# Refining a Minibinder Against a Dreissena polymorpha Zinc-Binding Domain

The target is the reverse transcriptase zinc-binding domain-containing protein from the mussel Dreissena polymorpha, and the sequence shown may be only one domain of it.

Target sequence: MPYKATIESTLRNFQYKYIHRIIATNKYLFKCKLSNSNLCDFCSENIETIEHLFGECKHIQPIWNQLISFLEQHQLNVKLSFLNVSFGINSMVILMKYFILNMKYKKQVPNFNCFVHSLKLKIQIEKEIALSNDTLQIFEQKMESD

The binder is a 75-residue minibinder with three helices.

Starting binder sequence: NLEEEEKELDKDMEKMEKILDKAFGKDASPEEKKKGAKELGEILRKIKNPYFREFAANNVIFMIQLRMDEKEEEQ

Computed backbone of the complex, before any changes:
Amino acid sequence: MPYKATIESTLRNFQYKYIHRIIATNKYLFKCKLSNSNLCDFCSENIETIEHLFGECKHIQPIWNQLISFLEQHQLNVKLSFLNVSFGINSMVILMKYFILNMKYKKQVPNFNCFVHSLKLKIQIEKEIALSNDTLQIFEQKMESD
Amino acid sequence: NLEEEEKELDKDMEKMEKILDKAFGKDASPEEKKKGAKELGEILRKIKNPYFREFAANNVIFMIQLRMDEKEEEQ
């Protein structure tokens, strides 16, 4: 438990730092004169800060509540990876944040059903990468789809 | 030692970002794309900590999605 809890805390802190390094929120883009608006892509009502995008937005809060309910139903031990590692709550939090980032870049309002579909796609992509079989078929297929 | 593993994770993620930029760049040949995909797999397989390996794999998926979305916006 202490070792696993330490890893989970380390990865949460790492993701926090990583997201702040790579994300260009509308608050930032507006300040740099690269966008005409600093408002959230999801609600269009509040300044899009990182805190708003991942937590405060009225469209985001219900998704977190649905995630909590989902984890309670599955006893907090959902397998999320072909790699056969279960992180429980921490892994689901990390995956939800990546999902929210993807939806921001797509400029689509996220919902929980789409998150569940993204998990299924993630698992399939990991299988195609085939870390257990040392193949990268999903990347080769995508690169050669024409 | 988690601190050392975290430093290696950051280094690996930077390597993979550069590979993705090259493999999915405008001028990337089919062979560069194939080589990039193989290099990503090698980096991911060498990550010893399975929690860090899954985190890195999730990042790769995110970066692929981002690059695909950028192509759609140009249309």
């Amino acid at each position: 438990m202490p070792y696993k809890a330490t890893i989970e805390s380390t990865l949460r802190n790492f993701q926090y730092k990583y997201i702040h390094r790579i994300i260009a929120t509308n608050k930032y883009l507006f300040k740099c004169k690269l966008s005409n608006s600093n408002l959230c892509d999801f609600c269009s009502e509040n300044i899009e800060t990182i805190e708003h995008l991942f937590g405060e937005c009225k469209h985001i809060q219900p998704i977190w509540n649905q995630l909590i309910s989902f984890l309670e139903q599955h006893q907090l031990n959902v397998k999320l990876s072909f790699l056969n590692v279960s992180f429980g709550i921490n892994s689901m939090v990390i995956l939800m944040k990546y999902f929210i980032l993807n939806m921001k870049y797509k400029k689509q309002v996220p919902n929980f059903n789409c998150f569940v579909h993204s998990l299924k796609l993630k698992i399939q992509i990991e299988k195609e990468i085939a870390l257990s079989n040392d193949t990268l078929q999903i990347f080769e297929q995508k690169m050669e789809s024409d | 030692n988690l601190e050392e593993e975290e430093k290696e994770l950051d280094k690996d993620m930077e390597k993979m970002e550069k590979i993705l930029d090259k493999a999915f760049g405008k001028d990337a040949s089919p062979e560069e794309k194939k080589k990039g995909a193989k290099e990503l797999g090698e980096i991911l397989r060498k990550i010893k900590n399975p929690y860090f390996r899954e985190f890195a794999a999730n990042n790769v998926i995110f970066m692929i999605q981002l690059r695909m979305d950028e192509k759609e916006e140009e249309q």

Every structure and every verdict on binding below was computed, not measured at the bench.

The target site is mostly helical. One stretch offers I7, T10, L11, F14, Y18 and I22; another offers I94, L95, Y98, L101 and Y105; a third runs from K122 through I125 and I129 to F139. It is a greasy, aromatic surface with a few positive charges, notably K17 and K122. The starting binder could not be placed on it with any confidence, so its own contacts are unknown. In each round, substitutions were made in the best design so far, called the current lead.

## Round 1: N58A, N59H and D69K

The binder bearing N58A, N59H and D69K, all on helix 3, was predicted to engage the target more tightly than the starting design did, and it became the current lead. In the new model, A58 rested against the target's Y98, while H59 touched Y18 and Y98 and hydrogen-bonded to Y98. K69 made no lasting contact. With no reliable earlier pose, the contacts could not show which substitution helped, though an aromatic histidine plausibly suits two tyrosines.

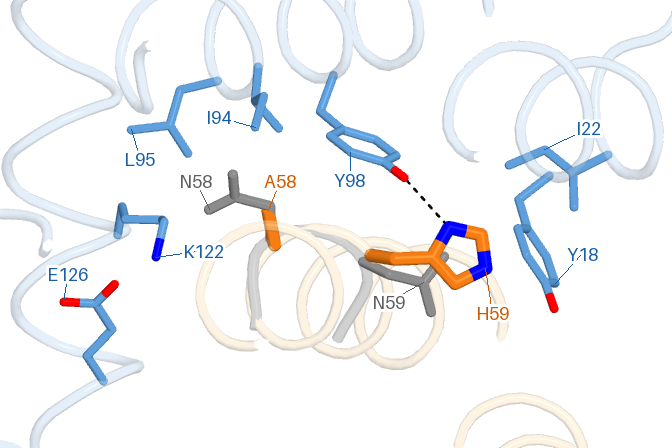
N58A and N59H on the binder, old side chains in gray and new ones in orange, near target residues Y18, L95 and Y98 in blue. The close-ups each come from a single predicted structure, whose polar contacts are dashed; some don't hold up in repeat predictions, and the text doesn't count them.

## Round 2: Y51V

For binding to the target, Y51V was predicted to be about neutral, and Y51 stayed. This residue, near the start of helix 3, had touched the target's I7 and I89; V51 held neither. Binder residues D10 and N49 also lost contacts, with F14 and Y3, while L2 gained one with A5. Valine is smaller than tyrosine, which probably explains its lost reach, but the modelled binding hardly registered the change.

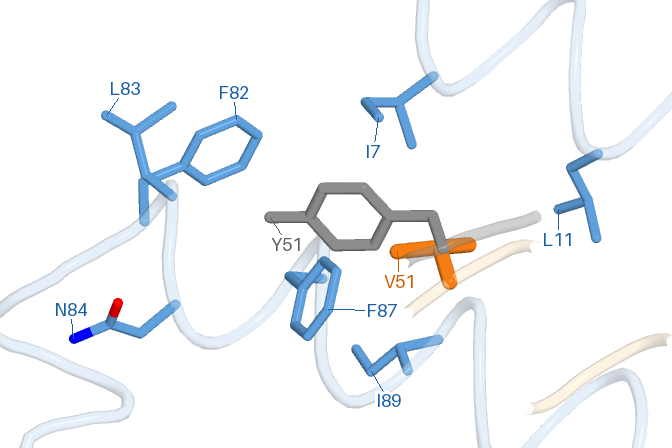
Y51V on the binder, near target residues I7, L11, F87 and I89.

## Round 3: D10Q, M13I and F62L

Given D10Q, M13I and F62L, the model expected binding that was greatly diminished, and the current lead stood. On helix 1, D10 had touched F14, formed a salt bridge with K17 and hydrogen-bonded to Y18, and M13 had lain against Y18. On helix 3, F62 had sat among I22, Y98, L101 and N102. The variant had no trustworthy pose. Glutamine has no charge to pair with K17, which may have contributed, but the three effects could not be separated.

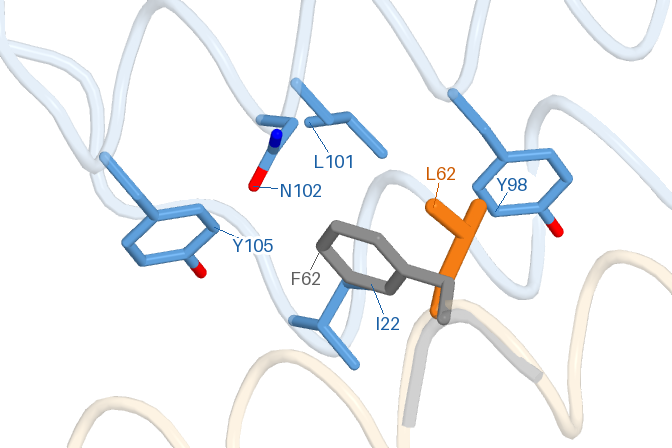
F62L on the binder, laid onto the earlier design's pose, near target residues I22, Y98, L101, N102 and Y105.

## Round 4: L9F and R45K

The binder bearing L9F and R45K was predicted to engage the target far less tightly than the current lead did, so neither substitution was kept. L9, on helix 1, had rested against F14, and R45, on helix 2, had only grazed I129 and A130. No reliable pose remained to show what replaced those contacts. Both new side chains resembled the old ones in character, so the size of the predicted loss was unexplained, and the blame could not be assigned.

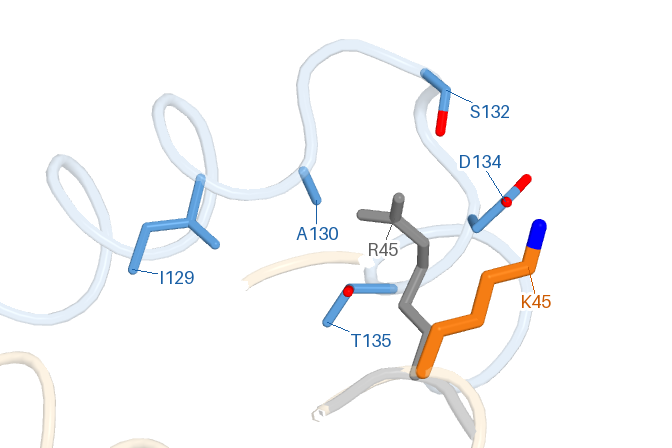
R45K on the binder, laid onto the earlier design's pose, near target residues I129, A130 and S132.

## Round 5: E6A and A37F

For binding to the target, E6A and A37F together were predicted to be beneficial, and both were carried forward. On helix 1, E6 had hydrogen-bonded to T10 and touched T10 and F14; A6 kept only F14. On helix 2, A37 had made no lasting contact, and F37 made slight ones with I129 and S132. Elsewhere, E14 gained a salt bridge with the target's R21. Removing a charge beside greasy F14 may have helped, but the pair was not split.

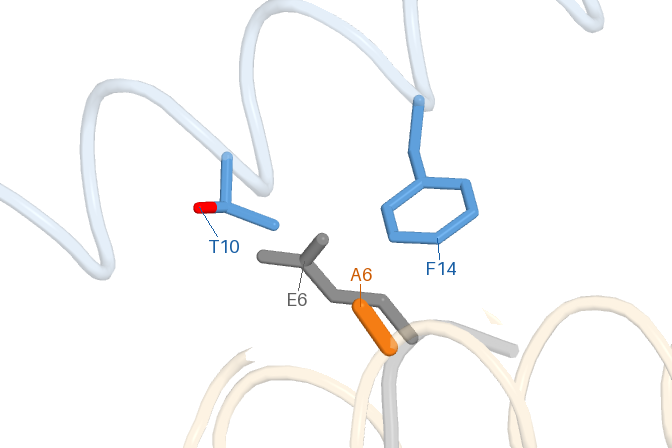
E6A on the binder, near target residues T10 and F14.

## Round 6: E73L

Given E73L, the model expected binding that was diminished, and E73 was retained. This residue lies near the end of helix 3, where it had made only a glancing contact with Y105. L73 made no lasting one, and Y51 lost its contact with I89. Leucine gives up glutamate's charge, but such small changes at the interface did not clearly explain the result.

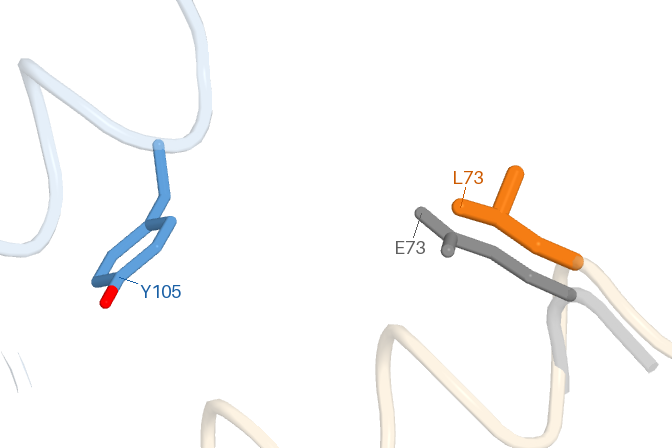
E73L on the binder, near target residue Y105.

## Round 7: R45E

The binder bearing R45E was predicted to engage the target less tightly than the current lead did, and R45 stayed. Neither the arginine nor the glutamate held a lasting contact in these models; the recorded loss was again Y51 against I89. Reversing the charge on helix 2 could be unfavorable near the target's acidic D134, but that is only an inference, since no direct contact showed it.

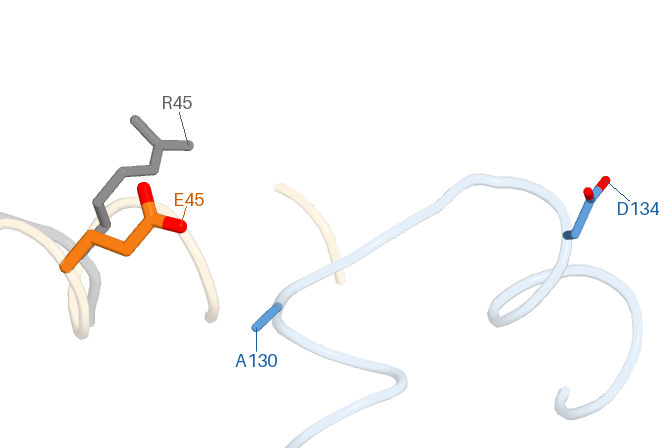
R45E on the binder, near target residues A130 and D134.

## Round 8: I61K

For binding to the target, I61K was predicted to be strongly detrimental, and it was not adopted. I61, on helix 3, had nestled against K122 and I125. With lysine there, the complex could no longer be placed reliably. The likely reason is simple: a positive charge was put next to the target's own lysine, on a patch where a greasy side chain had been.

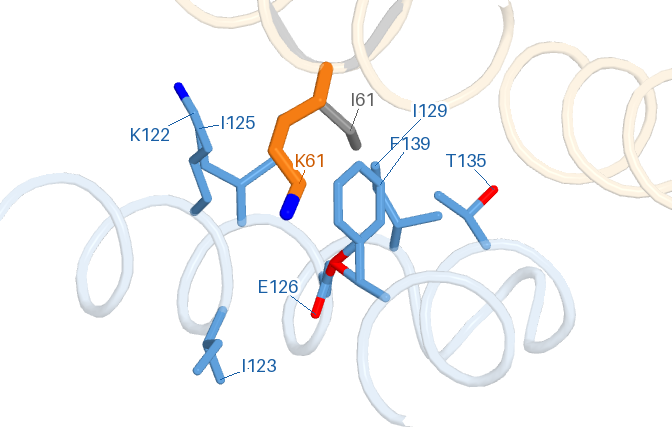
I61K on the binder, laid onto the earlier design's pose, near target residues K122, I125 and F139.

## Round 9: A6E and A58N

Given A6E and A58N, the model expected binding that was greatly diminished, so both alanines stayed. E6 still touched F14, and N58 touched L95 as well as Y98. E54 even gained a hydrogen bond to S91, while E14 lost its salt bridge with R21. More contacts plainly did not mean better predicted binding here. Both substitutions brought polarity to greasy surroundings, a plausible cost, though their shares were unknown.

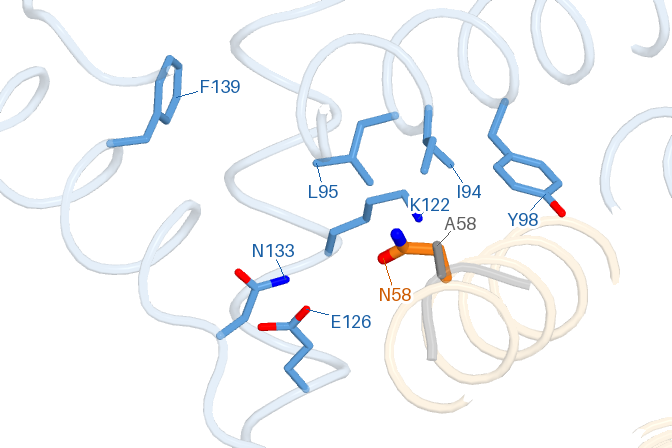
A58N on the binder, near target residues L95, Y98 and K122.

## Round 10: A58R and H59N

The binder bearing A58R and H59N was predicted to engage the target far less tightly than the current lead did, and neither was kept. These neighbors on helix 3 had been A58, against Y98, and H59, which touched Y18 and Y98 and hydrogen-bonded to Y98. The variant gave no dependable pose. Arginine is much bulkier than alanine and may not have fitted, while asparagine lacks histidine's aromatic ring; either change could have done the damage.

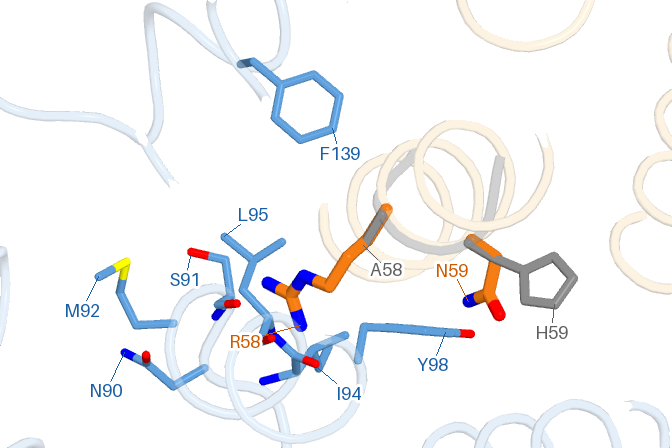
A58R and H59N on the binder, laid onto the earlier design's pose, near target residues S91, L95 and Y98.

## Round 11: G41N and L44H

For binding to the target, G41N and L44H together were predicted to be strongly detrimental, and the current lead was unchanged. Neither G41 nor L44, both on helix 2, had held a lasting contact with the target, and the variant's pose was unreliable. The contacts therefore did not explain the loss. Swapping greasy leucine for polar histidine might have disturbed the binder itself, but that remained a guess.

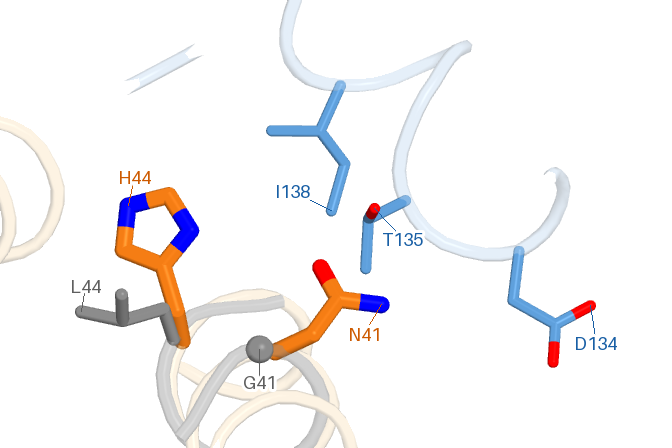
G41N and L44H on the binder, near target residues D134, T135 and I138.

## Round 12: M13K

Given M13K, the model expected binding that was greatly diminished, and M13 was retained. On helix 1, the methionine had lain against the target's Y18; with lysine, the placement became uncertain. A greasy side chain probably suits this aromatic neighbor better than a charged one. Here the substitution stood alone, so the predicted loss belonged to position 13.

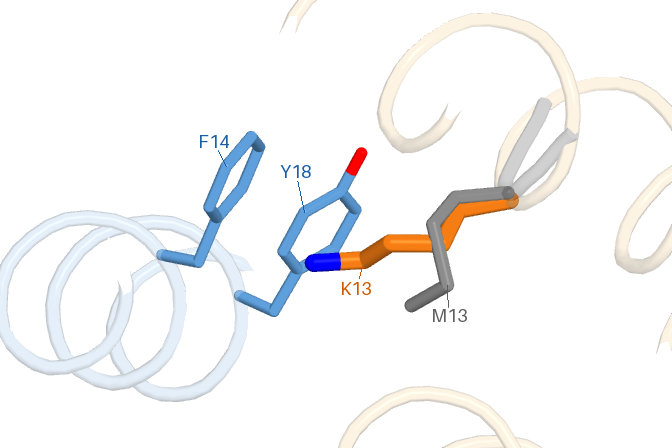
M13K on the binder, laid onto the earlier design's pose, near target residues F14 and Y18.

## Round 13: L9F

The binder bearing L9F was predicted to engage the target more tightly than the current lead did, and F9 was carried forward. L9 had touched F14 alone; F9 touched both F14 and Y18. Y51 gained L11, while D10 lost F14 and E14 lost its salt bridge with R21. A larger aromatic ring probably suited this aromatic pair. The same substitution had been part of the losing pair in Round 4, which casts suspicion on R45K, although the lead had changed in between.

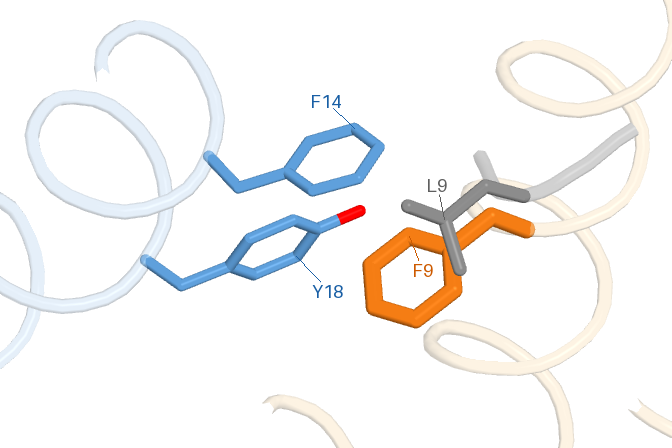
L9F on the binder, near target residues F14 and Y18.

## Round 14: L40G

For binding to the target, L40G was predicted to be strongly detrimental, and L40 stayed. Neither side chain at this helix 2 position held a lasting contact. F24 and K33 gained L136, and F37 gained T135, while I61 lost E126 and Q65 lost I125. Glycine tends to loosen helices, so the harm may have come through the binder's own shape.

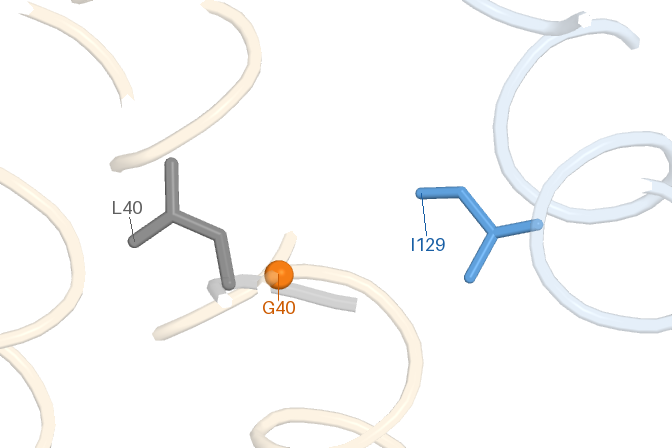
L40G on the binder, near target residue I129.

## Round 15: F37A and A58N

Given F37A and A58N, the model expected binding that was greatly diminished, and neither was adopted. F37, on helix 2, had touched E128 and I129, and A58, on helix 3, had touched Y98. The variant's pose could not be trusted. Alanine is too small to replace much of phenylalanine's greasy surface, which may have mattered, but A58N had now appeared in two losing pairs without ever being tested alone.

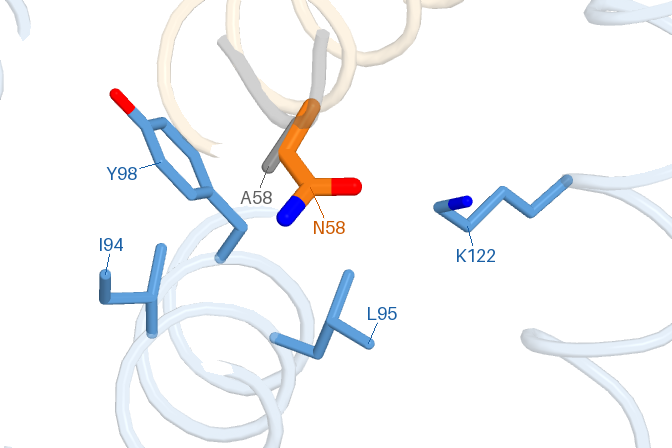
A58N on the binder, laid onto the earlier design's pose, near target residues L95, Y98 and K122.

## Round 16: E54N

The binder bearing E54N was predicted to engage the target more tightly than the current lead did, and N54 was carried forward. On helix 3, E54 had only touched S91. N54's side chain hydrogen-bonded to the backbone of S91 and to K122, and touched L95. The whole pose shifted: D10 regained F14 and made a backbone hydrogen bond to Y18, and E14 formed a salt bridge with K17, while F37 lost I129, I61 lost E126 and Q65 lost I125. A compact, uncharged polar group seemed to suit this spot, though the shift may have contributed.

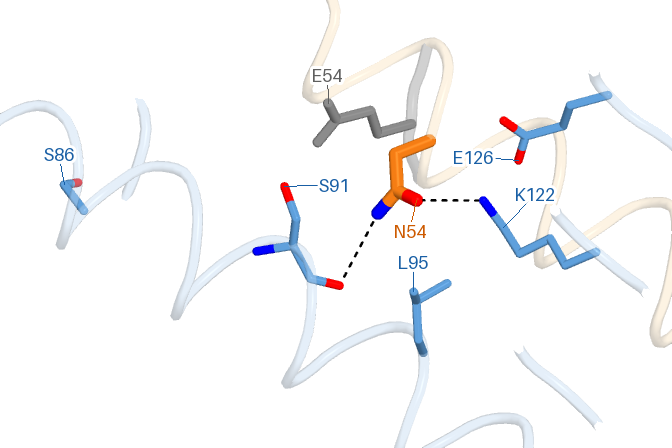
E54N on the binder, near target residues S91, L95 and K122.

## Round 17: F62I

For binding to the target, F62I was predicted to be strongly detrimental, and F62 stayed. The phenylalanine, on helix 3, had touched I22, Y98, L101, N102 and Y105; I62 kept only Y98. M63 picked up I22, but D10 lost F14, and R45 lost its hydrogen bond to the backbone of I129 and its contact with S132. Isoleucine is smaller and has no aromatic ring, so it probably filled this pocket poorly.

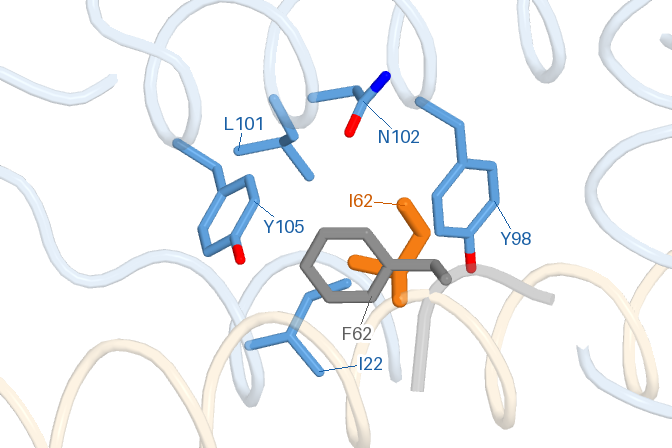
F62I on the binder, near target residues I22, Y98, L101, N102 and Y105.

## Round 18: A6V and F55L

Given A6V and F55L, the model expected binding that was greatly diminished, and neither was kept. On helix 1, V6 touched T10 instead of F14. On helix 3, F55 had touched F14, Q15, Y18, I19, I94 and Y98; L55 kept F14 and I94 and added S91. D10 lost its contacts with F14, K17 and Y18, despite new contacts from M13, E17 and F52. The smaller, non-aromatic leucine may explain much of the loss, but A6V was never separated from it.

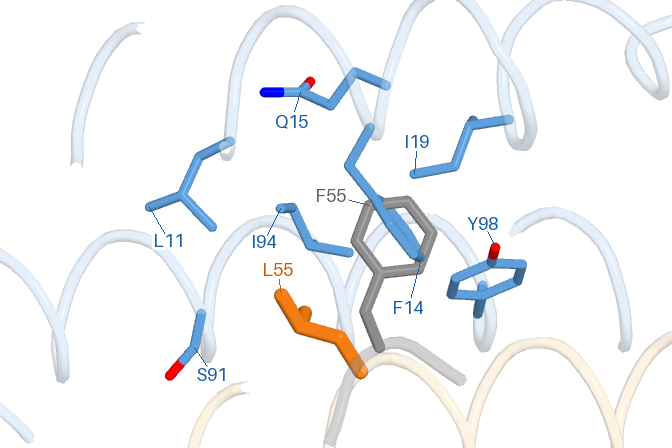
F55L on the binder, near target residues F14, Q15, I19, S91, I94 and Y98.

## Round 19: A57I

The binder bearing A57I was predicted to engage the target about as tightly as the current lead did, so A57 stayed. On helix 3, A57 had touched E126; I57 touched K122 too. R53 gained a salt bridge with E126 and V60 gained F139, while I61 exchanged F139 for M143. The larger greasy side chain found more to touch, yet the prediction gave it no clear advantage.

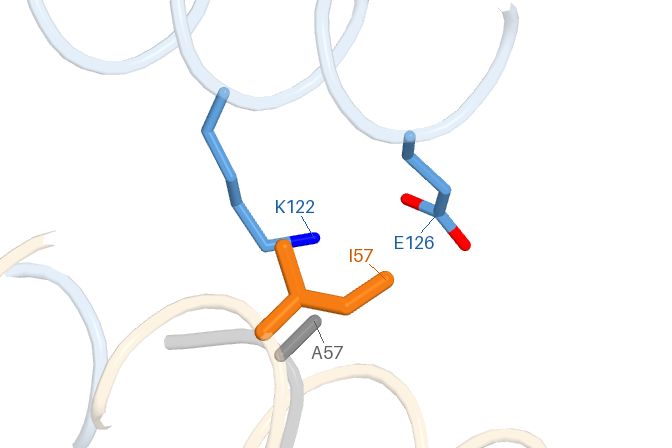
A57I on the binder, near target residues K122 and E126.

## The best design

The overall best was the lead set in Round 16, which combined N58A, N59H, D69K, E6A, A37F, L9F and E54N. It was predicted to bind far better than the starting design, with a confidently modelled interface.

Best binder sequence: NLEEEAKEFDKDMEKMEKILDKAFGKDASPEEKKKGFKELGEILRKIKNPYFRNFAAAHVIFMIQLRMKEKEEEQ

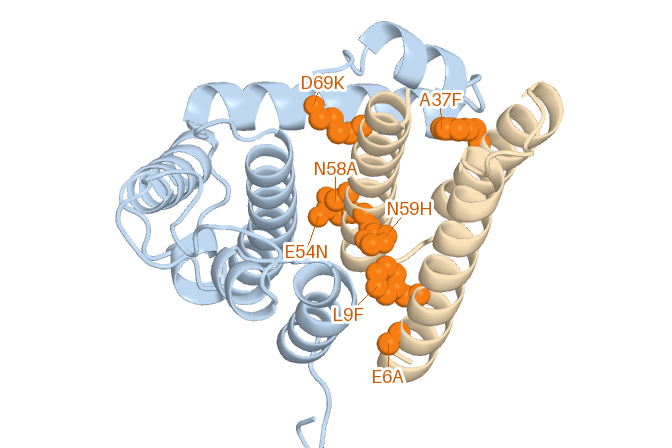
The whole final complex, with the target in pale blue, the binder in pale orange and the side chains that differ from the start as orange spheres.

## What this target wants from a binder

The predictions favored a greasy, aromatic helix 3 as the heart of the interface. Position 62 wanted phenylalanine, set among I22, Y98, L101, N102 and Y105; isoleucine alone was costly, and leucine failed in a group. F55 had a similar role near F14, Y18 and Y98, though its one replacement was tested alongside another. Position 61 called for a greasy side chain beside K122, I125 and F139, and lysine there should be avoided.

On helix 1, the predictions favored phenylalanine at 9 and methionine rather than lysine at 13, facing F14 and Y18. D10 looked valuable for its salt bridge with K17, but its only substitution came in a group. Small alanine at 6 appeared in a winning pair, while glutamate and valine there appeared in losing ones.

Polar groups paid where they had a partner. Asparagine at 54 suited S91 and K122, and histidine at 59 suited Y18 and Y98, with the doubt that it was never tested alone. Alanine at 58 also looked preferable to asparagine or arginine, again only from combinations.

Helix 2 deserved care even where it touched little. The predictions favored keeping L40 and avoiding glutamate at 45; phenylalanine at 37 and leucine at 44 were supported only by grouped changes. Positions 51 and 57 were more forgiving, as Y51V and A57I made little difference. Above all, a new contact was not enough: several variants gained some and were still predicted to bind far worse.